Nanobody substitutions at a helical site on a RiboL-PSP-HEPN domain protein

A phenylalanine in a loop beside two helical stretches marks the site considered here, on the RiboL-PSP-HEPN domain-containing protein of Acidihalobacter aeolianus. The binder is a nanobody. All structures and outcomes come from computational prediction rather than measurement, and real binding may differ.

Target sequence: MAVQGADQLKTFLSGWAALEILIAKAFKRYEQEFLSPFTQIGQESMRERFLARIKDVMKDKYRLSDKFVAVSAVLFRDASREDFQRDYQTFRDLKERRDSISHGDPFEENSLPIQQVDALLRKYCLAYIATQST

Starting nanobody sequence: QVQLVESGGGLVQAGGSLRLSCAASGSISSSDVTGWYRQAPGKQRELVAAITYSGNTYYADSVKGRFTLSRDNAKNTVYLQMNSLKPEDTAVYYCNVLESGSYWGQGTQVTVSS

Folding the sequences together gives this model.
Amino acid sequence: MAVQGADQLKTFLSGWAALEILIAKAFKRYEQEFLSPFTQIGQESMRERFLARIKDVMKDKYRLSDKFVAVSAVLFRDASREDFQRDYQTFRDLKERRDSISHGDPFEENSLPIQQVDALLRKYCLAYIATQST
Amino acid sequence: QVQLVESGGGLVQAGGSLRLSCAASGSISSSDVTGWYRQAPGKQRELVAAITYSGNTYYADSVKGRFTLSRDNAKNTVYLQMNSLKPEDTAVYYCNVLESGSYWGQGTQVTVSS
Repeated sequence: MAVQGADQLKTFLSGWAALEILIAKAFKRYEQEFLSPFTQIGQESMRERFLARIKDVMKDKYRLSDKFVAVSAVLFRDASREDFQRDYQTFRDLKERRDSISHGDPFEENSLPIQQVDALLRKYCLAYIATQST
Repeated sequence: QVQLVESGGGLVQAGGSLRLSCAASGSISSSDVTGWYRQAPGKQRELVAAITYSGNTYYADSVKGRFTLSRDNAKNTVYLQMNSLKPEDTAVYYCNVLESGSYWGQGTQVTVSS
């Protein structure tokens, strides 16, 4: 049993988990911006009740990939369509690999996309802190 | 992989200024982030500042107000303007983009004398 092989799987899964947590955190942080078109509707008490209802209805409707798209739009708002599409495809490919592993599909540990998940995680982490500081 | 070359370091007196350049071998993705890092002898490499393609910036508390990032996307170059330098800023400075993976160049030495 190769200790390196077990370390690679753990590294990939830990990297993906961190990325998923970062996306969820950033999405929650920016959720108010996604609701901003509704912040001007009616009386304050009615608006707050309405917004609370929208949040409640939508809280479980967003797929992780939708959260990734929304977060990317905030963090990289000036990115070209081509560059964004590449990041999105990378995210989808990473999620598919993670799901395949979770379902018990066979895989080679040497083919785990550790560098890709690390790069995406570091990029989104740096962009998040830069956006918070601006 | 995109490769990065740091330049502009040198020896300056405390209170002085330097401008570092980070030149990329090709176009950097508009969804990448460029970071400046530094490593003093016997210490771990630390993030100093970061800039997104659209110009959002982060600065570590130790350099905030003294260092300014800018970028010229046409030249694939990021600049770190360092003002009010202190002896504590003495380090080798590295730039990195995530497309470069784990590649770290030789860096550029900044030495601030008291």

Residues are numbered sequentially along each chain, without an antibody numbering scheme. Initially, the binder's CDR1 loop lies against the target's Phe76, Asp83 and Asp87, CDR2 follows the target helix from Ala127 onward, and CDR3 meets target Arg122 and Lys123. Each design carries substitutions in the binder and is compared with the parent sequence, meaning the best found up to that point.

Introducing S31P and Y58R greatly decreases predicted affinity. No reliable pose emerges, so any explanation rests on the parent. There, binder Ser31 in CDR1 hydrogen-bonds to target Asp87, and Tyr58 in CDR2 rests on target Ile129 and Ala130. Proline lacks the hydroxyl, and charged arginine may suit that nonpolar patch poorly.

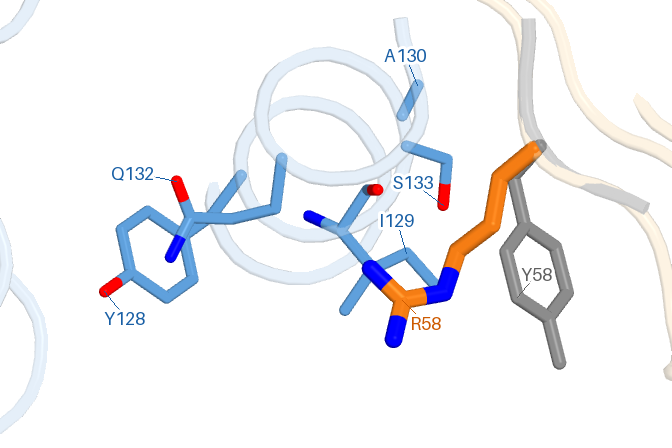
Y58R overlaid on the parent pose near target Ile129 and Ala130, with the old side chain gray, the new one orange and target residues blue. Dashes in these pictures mark polar contacts in a single prediction; a bond that most other predictions lack is treated as absent in the text.

The design with S30E and T52A is expected to bind far less strongly than the parent sequence, and its placement is uncertain. Binder Ser30 in CDR1 hydrogen-bonds to target Asp83 and the Ser80 backbone, so glutamate would bring one negative charge close to another. In CDR2, alanine offers less surface than Thr52 for covering target Ala127.

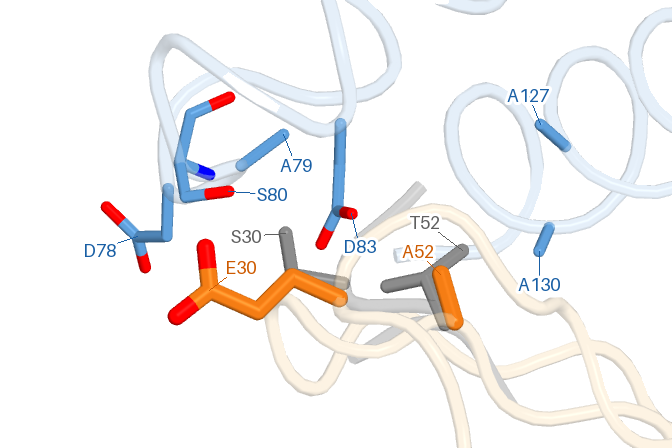
S30E and T52A overlaid on the parent pose near target Ser80, Asp83 and Ala127.

With S29T, D32E and Y53F, modelled binding falls well short of the parent's, with no dependable pose. The original residues only graze the target, Ser29 near its Asp83, Asp32 near its Phe76 and Lys123, and Tyr53 near its Asp78. Such marginal contacts do not explain the loss.

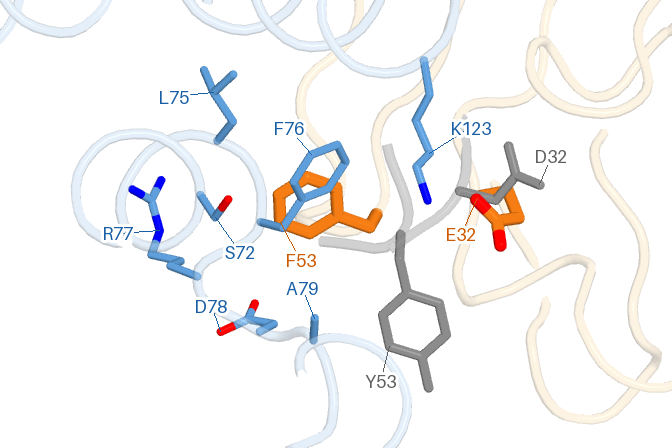
D32E and Y53F overlaid on the parent pose near target Phe76, Asp78 and Lys123.

The pairing of S29A and Y58Q merits attention because it severely impairs predicted binding. The complex cannot be modelled with confidence. Binder Ser29 contributes little direct contact, so the likelier cause is the exchange of an aromatic ring for a polar amide over target Ile129 and Ala130.

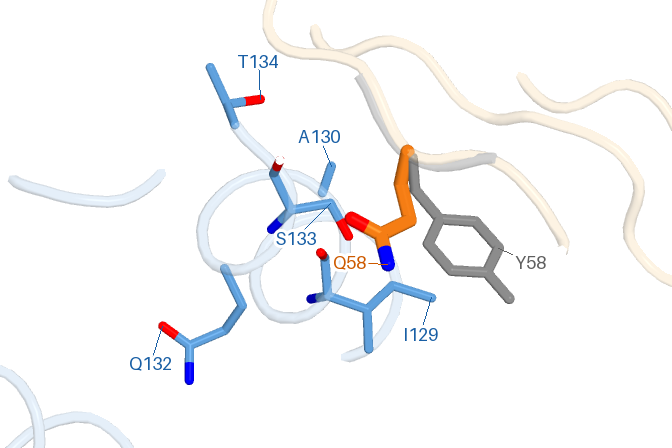
Y58Q overlaid on the parent pose near target Ile129 and Ala130.

For S30T with S31T, the computed binding outlook is positive. Threonine keeps serine's hydroxyl and adds a methyl group. Binder Thr30 preserves all the earlier contacts, while Thr31 retains its hold on target Phe76 and Asp87, gains packing against Asp83 and makes a further hydrogen bond to Lys123. The new contacts point to position 31, although neither substitution is tested alone. Both enter the parent sequence.

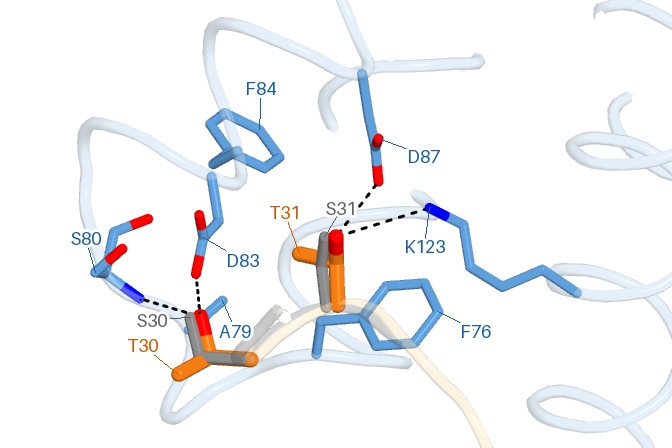
S30T and S31T among target Phe76, Ser80, Asp83, Asp87 and Lys123.

Introduced into this new parent, T30P and S54G are a predicted setback for binding. Binder Pro30 packs against target Asp78, Ala79 and Asp83, but has neither a hydroxyl nor a backbone NH, and the hydrogen bonds to target Ser80 and Asp83 vanish. Neighbouring Thr31 gains contact with target Phe84 but loses its bond to Asp87. Position 54 in CDR2 is peripheral before and after, which suggests that proline is responsible.

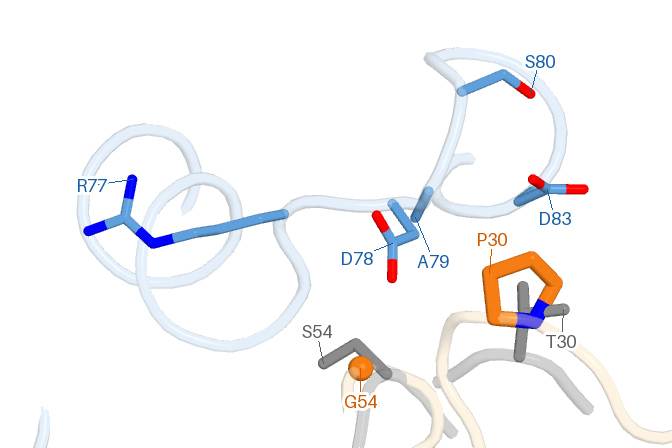
T30P and S54G near target Asp78, Ala79, Ser80 and Asp83.

Adding T30I, D32Y and T57V sharply lowers expected affinity and leaves the pose undetermined. Isoleucine cannot supply the hydroxyl bonds of binder Thr30, and tyrosine adds bulk near target Lys123. Thr57 in CDR2 bonds to target Thr134 through its backbone, which valine could in principle still do.

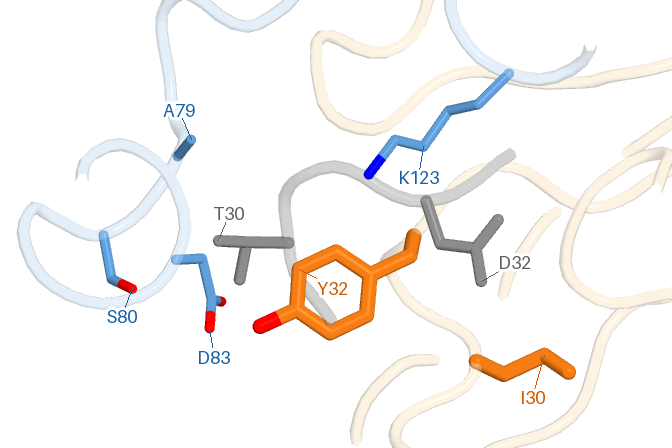
T30I and D32Y overlaid on the parent pose near target Ser80, Asp83 and Lys123.

The design carrying S54G and S100Y is predicted to bind about as strongly as the parent sequence. Binder Gly54 skims target Arg77 and Asp78 as serine does, and position 100 in CDR3 makes no persistent contact with either side chain. Binder Thr31 picks up target Phe84 without evident benefit, and the parent is retained.

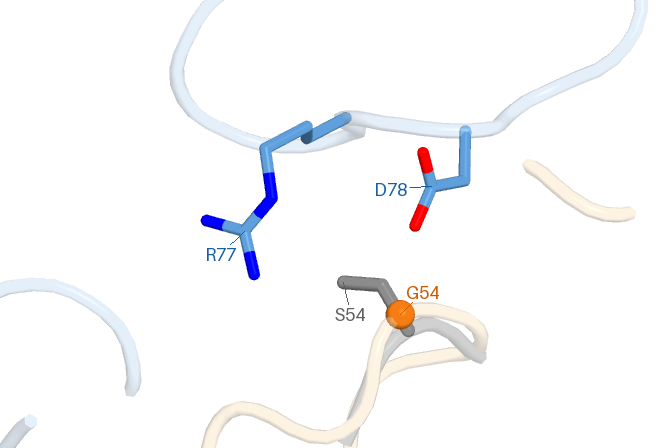
S54G beside target Arg77 and Asp78.

Computed binding with T31I and N56I lags far behind the parent's, and no trustworthy pose is found. Binder Thr31 hydrogen-bonds to target Asp87 and Lys123, and Asn56 in CDR2 to target Thr131. Isoleucine has no polar side-chain atoms, so it probably leaves these partners unsatisfied.

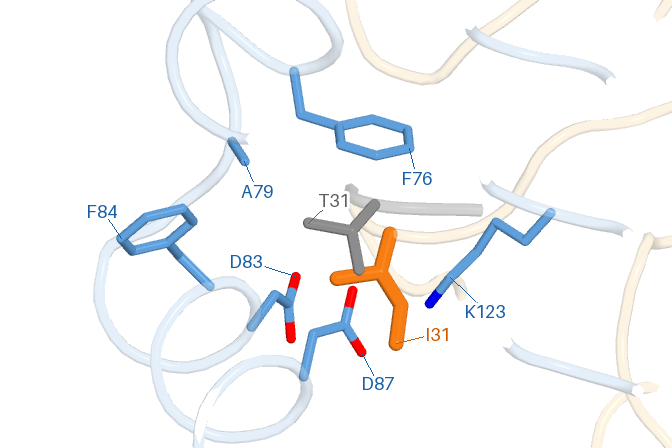
T31I overlaid on the parent pose near target Phe76, Asp87 and Lys123.

The combination of D32S and S100Y is of interest because it improves predicted binding. Binder Tyr100 now hydrogen-bonds to target Asp83 and packs against Arg86, using both its hydroxyl and its ring. Ser32 remains marginal, but binder Val33 and the Glu99 backbone gain contacts with target Lys123, while Asn56 loses some packing on target Thr131. Since the same tyrosine makes no lasting contact when Asp32 is present, the smaller, neutral serine may help the loops settle. Both substitutions are carried forward.

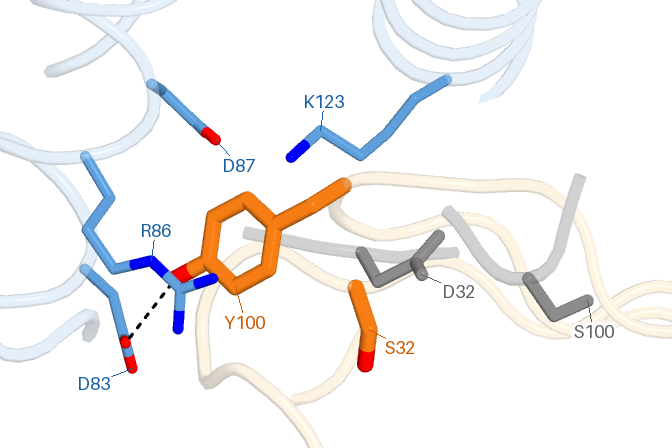
D32S and S100Y near target Asp83, Arg86 and Lys123, with the old binder overlaid on the new pose.

For T31L, V33W and E99W, the modelled binding outlook is strongly negative, and the binder has no convincing position. Leucine removes the hydroxyl of binder Thr31. Val33 in CDR1 fits among target Phe76, Lys123, Leu126 and Ala127, where tryptophan may be too large. The second tryptophan replaces a CDR3 residue that engages target Lys123 through its backbone.

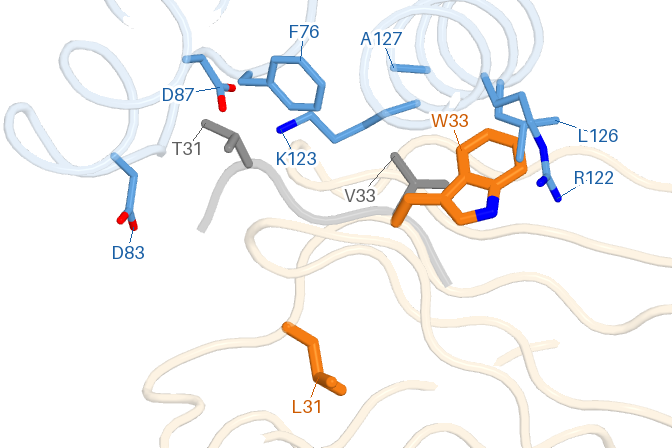
T31L and V33W overlaid on the parent pose near target Phe76, Asp87, Lys123 and Leu126.

Placed in the parent sequence, T31Y, L98T and G101I are a major setback for predicted binding. Binder Tyr31 packs broadly, now reaching target Ala79 and Phe84, but loses the hydrogen bonds to Asp87 and Lys123. In CDR3, Thr98 still covers target Arg122 and Lys123 and adds Ala119, while Ile101 stays peripheral. The binder framework gains contacts with target Arg122 and Leu126, yet these apparently cannot replace the lost polar bonds.

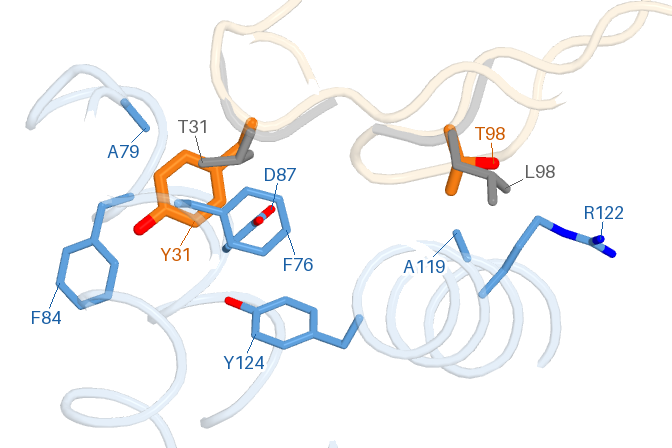
T31Y and L98T near target Phe76, Phe84, Asp87, Ala119 and Arg122.

Introducing Y58K and S102P greatly reduces computed affinity. Binder Lys58 still lies on target Ile129 and Ala130, though a flexible, charged chain probably covers them less well than a ring. Pro102 in CDR3 loses serine's faint contacts with target Ala119 and Arg122. Binder Glu99 trades its backbone bond to target Lys123 for a salt bridge, but also approaches the like-charged Asp87, so either region could contribute.

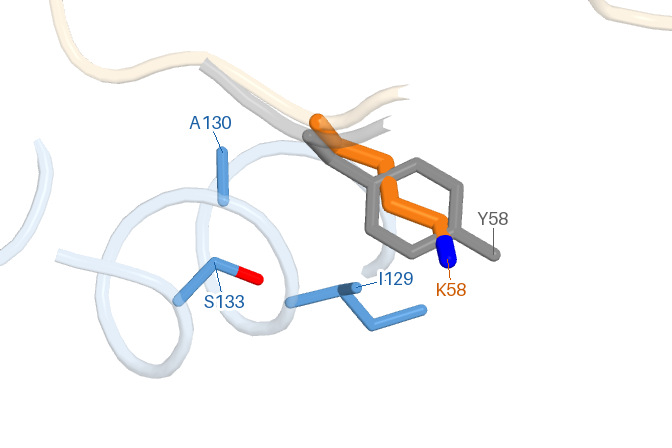
Y58K beside target Ile129, Ala130 and Ser133.

The design with T30L, Y100F and S102K is expected to bind much more weakly than the parent, and yields no reliable pose. The first two substitutions remove both binder hydroxyls that bond to target Asp83. The third puts a positive charge near target Arg122, where repulsion is plausible.

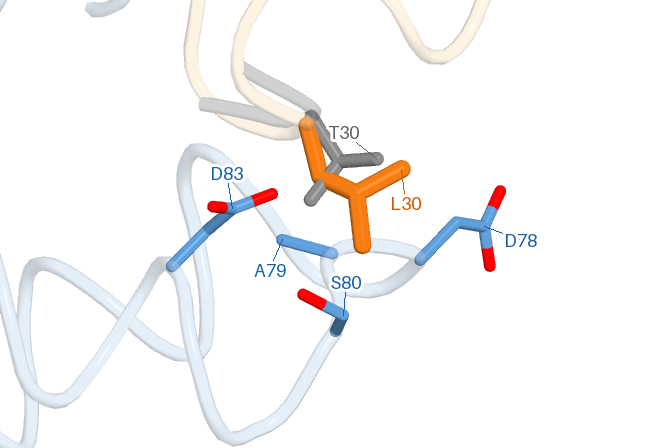
T30L overlaid on the parent pose near target Ala79, Ser80 and Asp83.

With S54G, E99S and S102D, predicted binding surpasses that of the parent sequence. Binder Asp102 forms a salt bridge with target Arg122, despite lying near the like-charged Asp118. Ser99 gives up the backbone bond to target Lys123, and Gly54 loses contact with Asp78. Elsewhere, binder Leu47, Asn56 and Tyr100 gain packing on target Leu126, Thr131 and Asp83, respectively, while Val33 leaves Ala127. The salt bridge is a plausible source of the gain but is not isolated. All three substitutions join the parent.

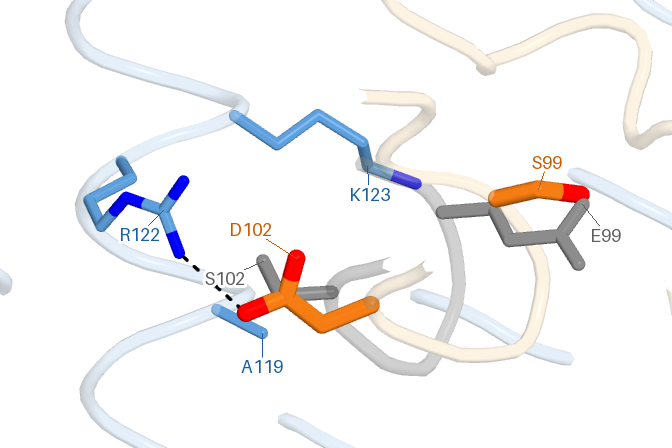
E99S and S102D near target Ala119, Arg122 and Lys123.

The pair S29N and N56L deserves comment because it impairs modelled binding. Binder Asn29 packs on target Asp83, which serine only brushes. Leu56 keeps contact with target Ala130 and Thr131 but loses Thr134 and the hydrogen bond to Thr131. That probably outweighs the added contact, and the parent stands.

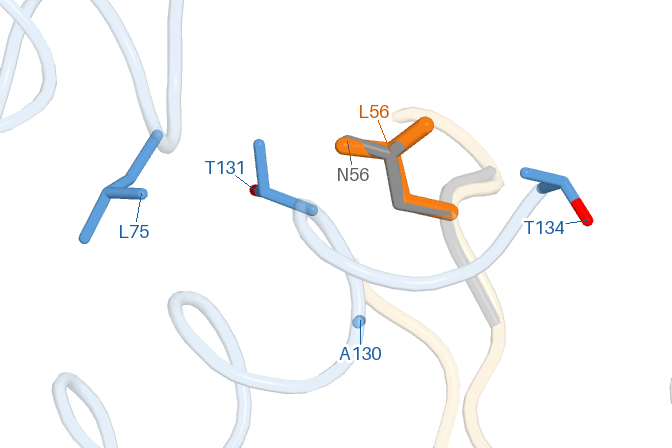
N56L near target Ala130, Thr131 and Thr134.

The best design overall therefore carries S30T, S31T, D32S, S54G, E99S, S100Y and S102D. It has a confidently modelled interface and is predicted to bind far better than the starting nanobody.

Final sequence: QVQLVESGGGLVQAGGSLRLSCAASGSISTTSVTGWYRQAPGKQRELVAAITYGGNTYYADSVKGRFTLSRDNAKNTVYLQMNSLKPEDTAVYYCNVLSYGDYWGQGTQVTVSS

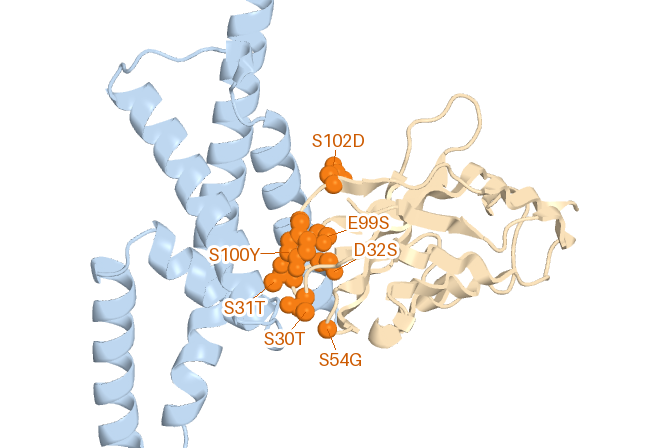
The final complex, with the target pale blue, the binder pale orange and side chains that differ from the start as orange spheres.

For this target, the predictions favor small hydroxyl-bearing residues at binder positions 30 and 31, particularly paired threonines, which bond to target Ser80, Asp83, Asp87 and Lys123. They also favor Tyr100, accompanied by Ser32, against target Asp83 and Arg86, and an acidic residue at 102 facing target Arg122. Binder Asn56 supplies an amide for target Thr131, and Tyr58 a ring for target Ile129 and Ala130. Binder Val33, Leu47, Thr52 and Leu98 provide compact packing along target Phe76 and the helix from Ala119 to Ala127, while Asn96 bonds to target Arg122.

The predictions disfavor proline or bulky side chains at binder positions 30 and 31, added negative charge at 30, aliphatic replacements at 56, and flexible polar or charged residues at 58. Because every design combines substitutions, these preferences are inferences, firmest where several designs agree.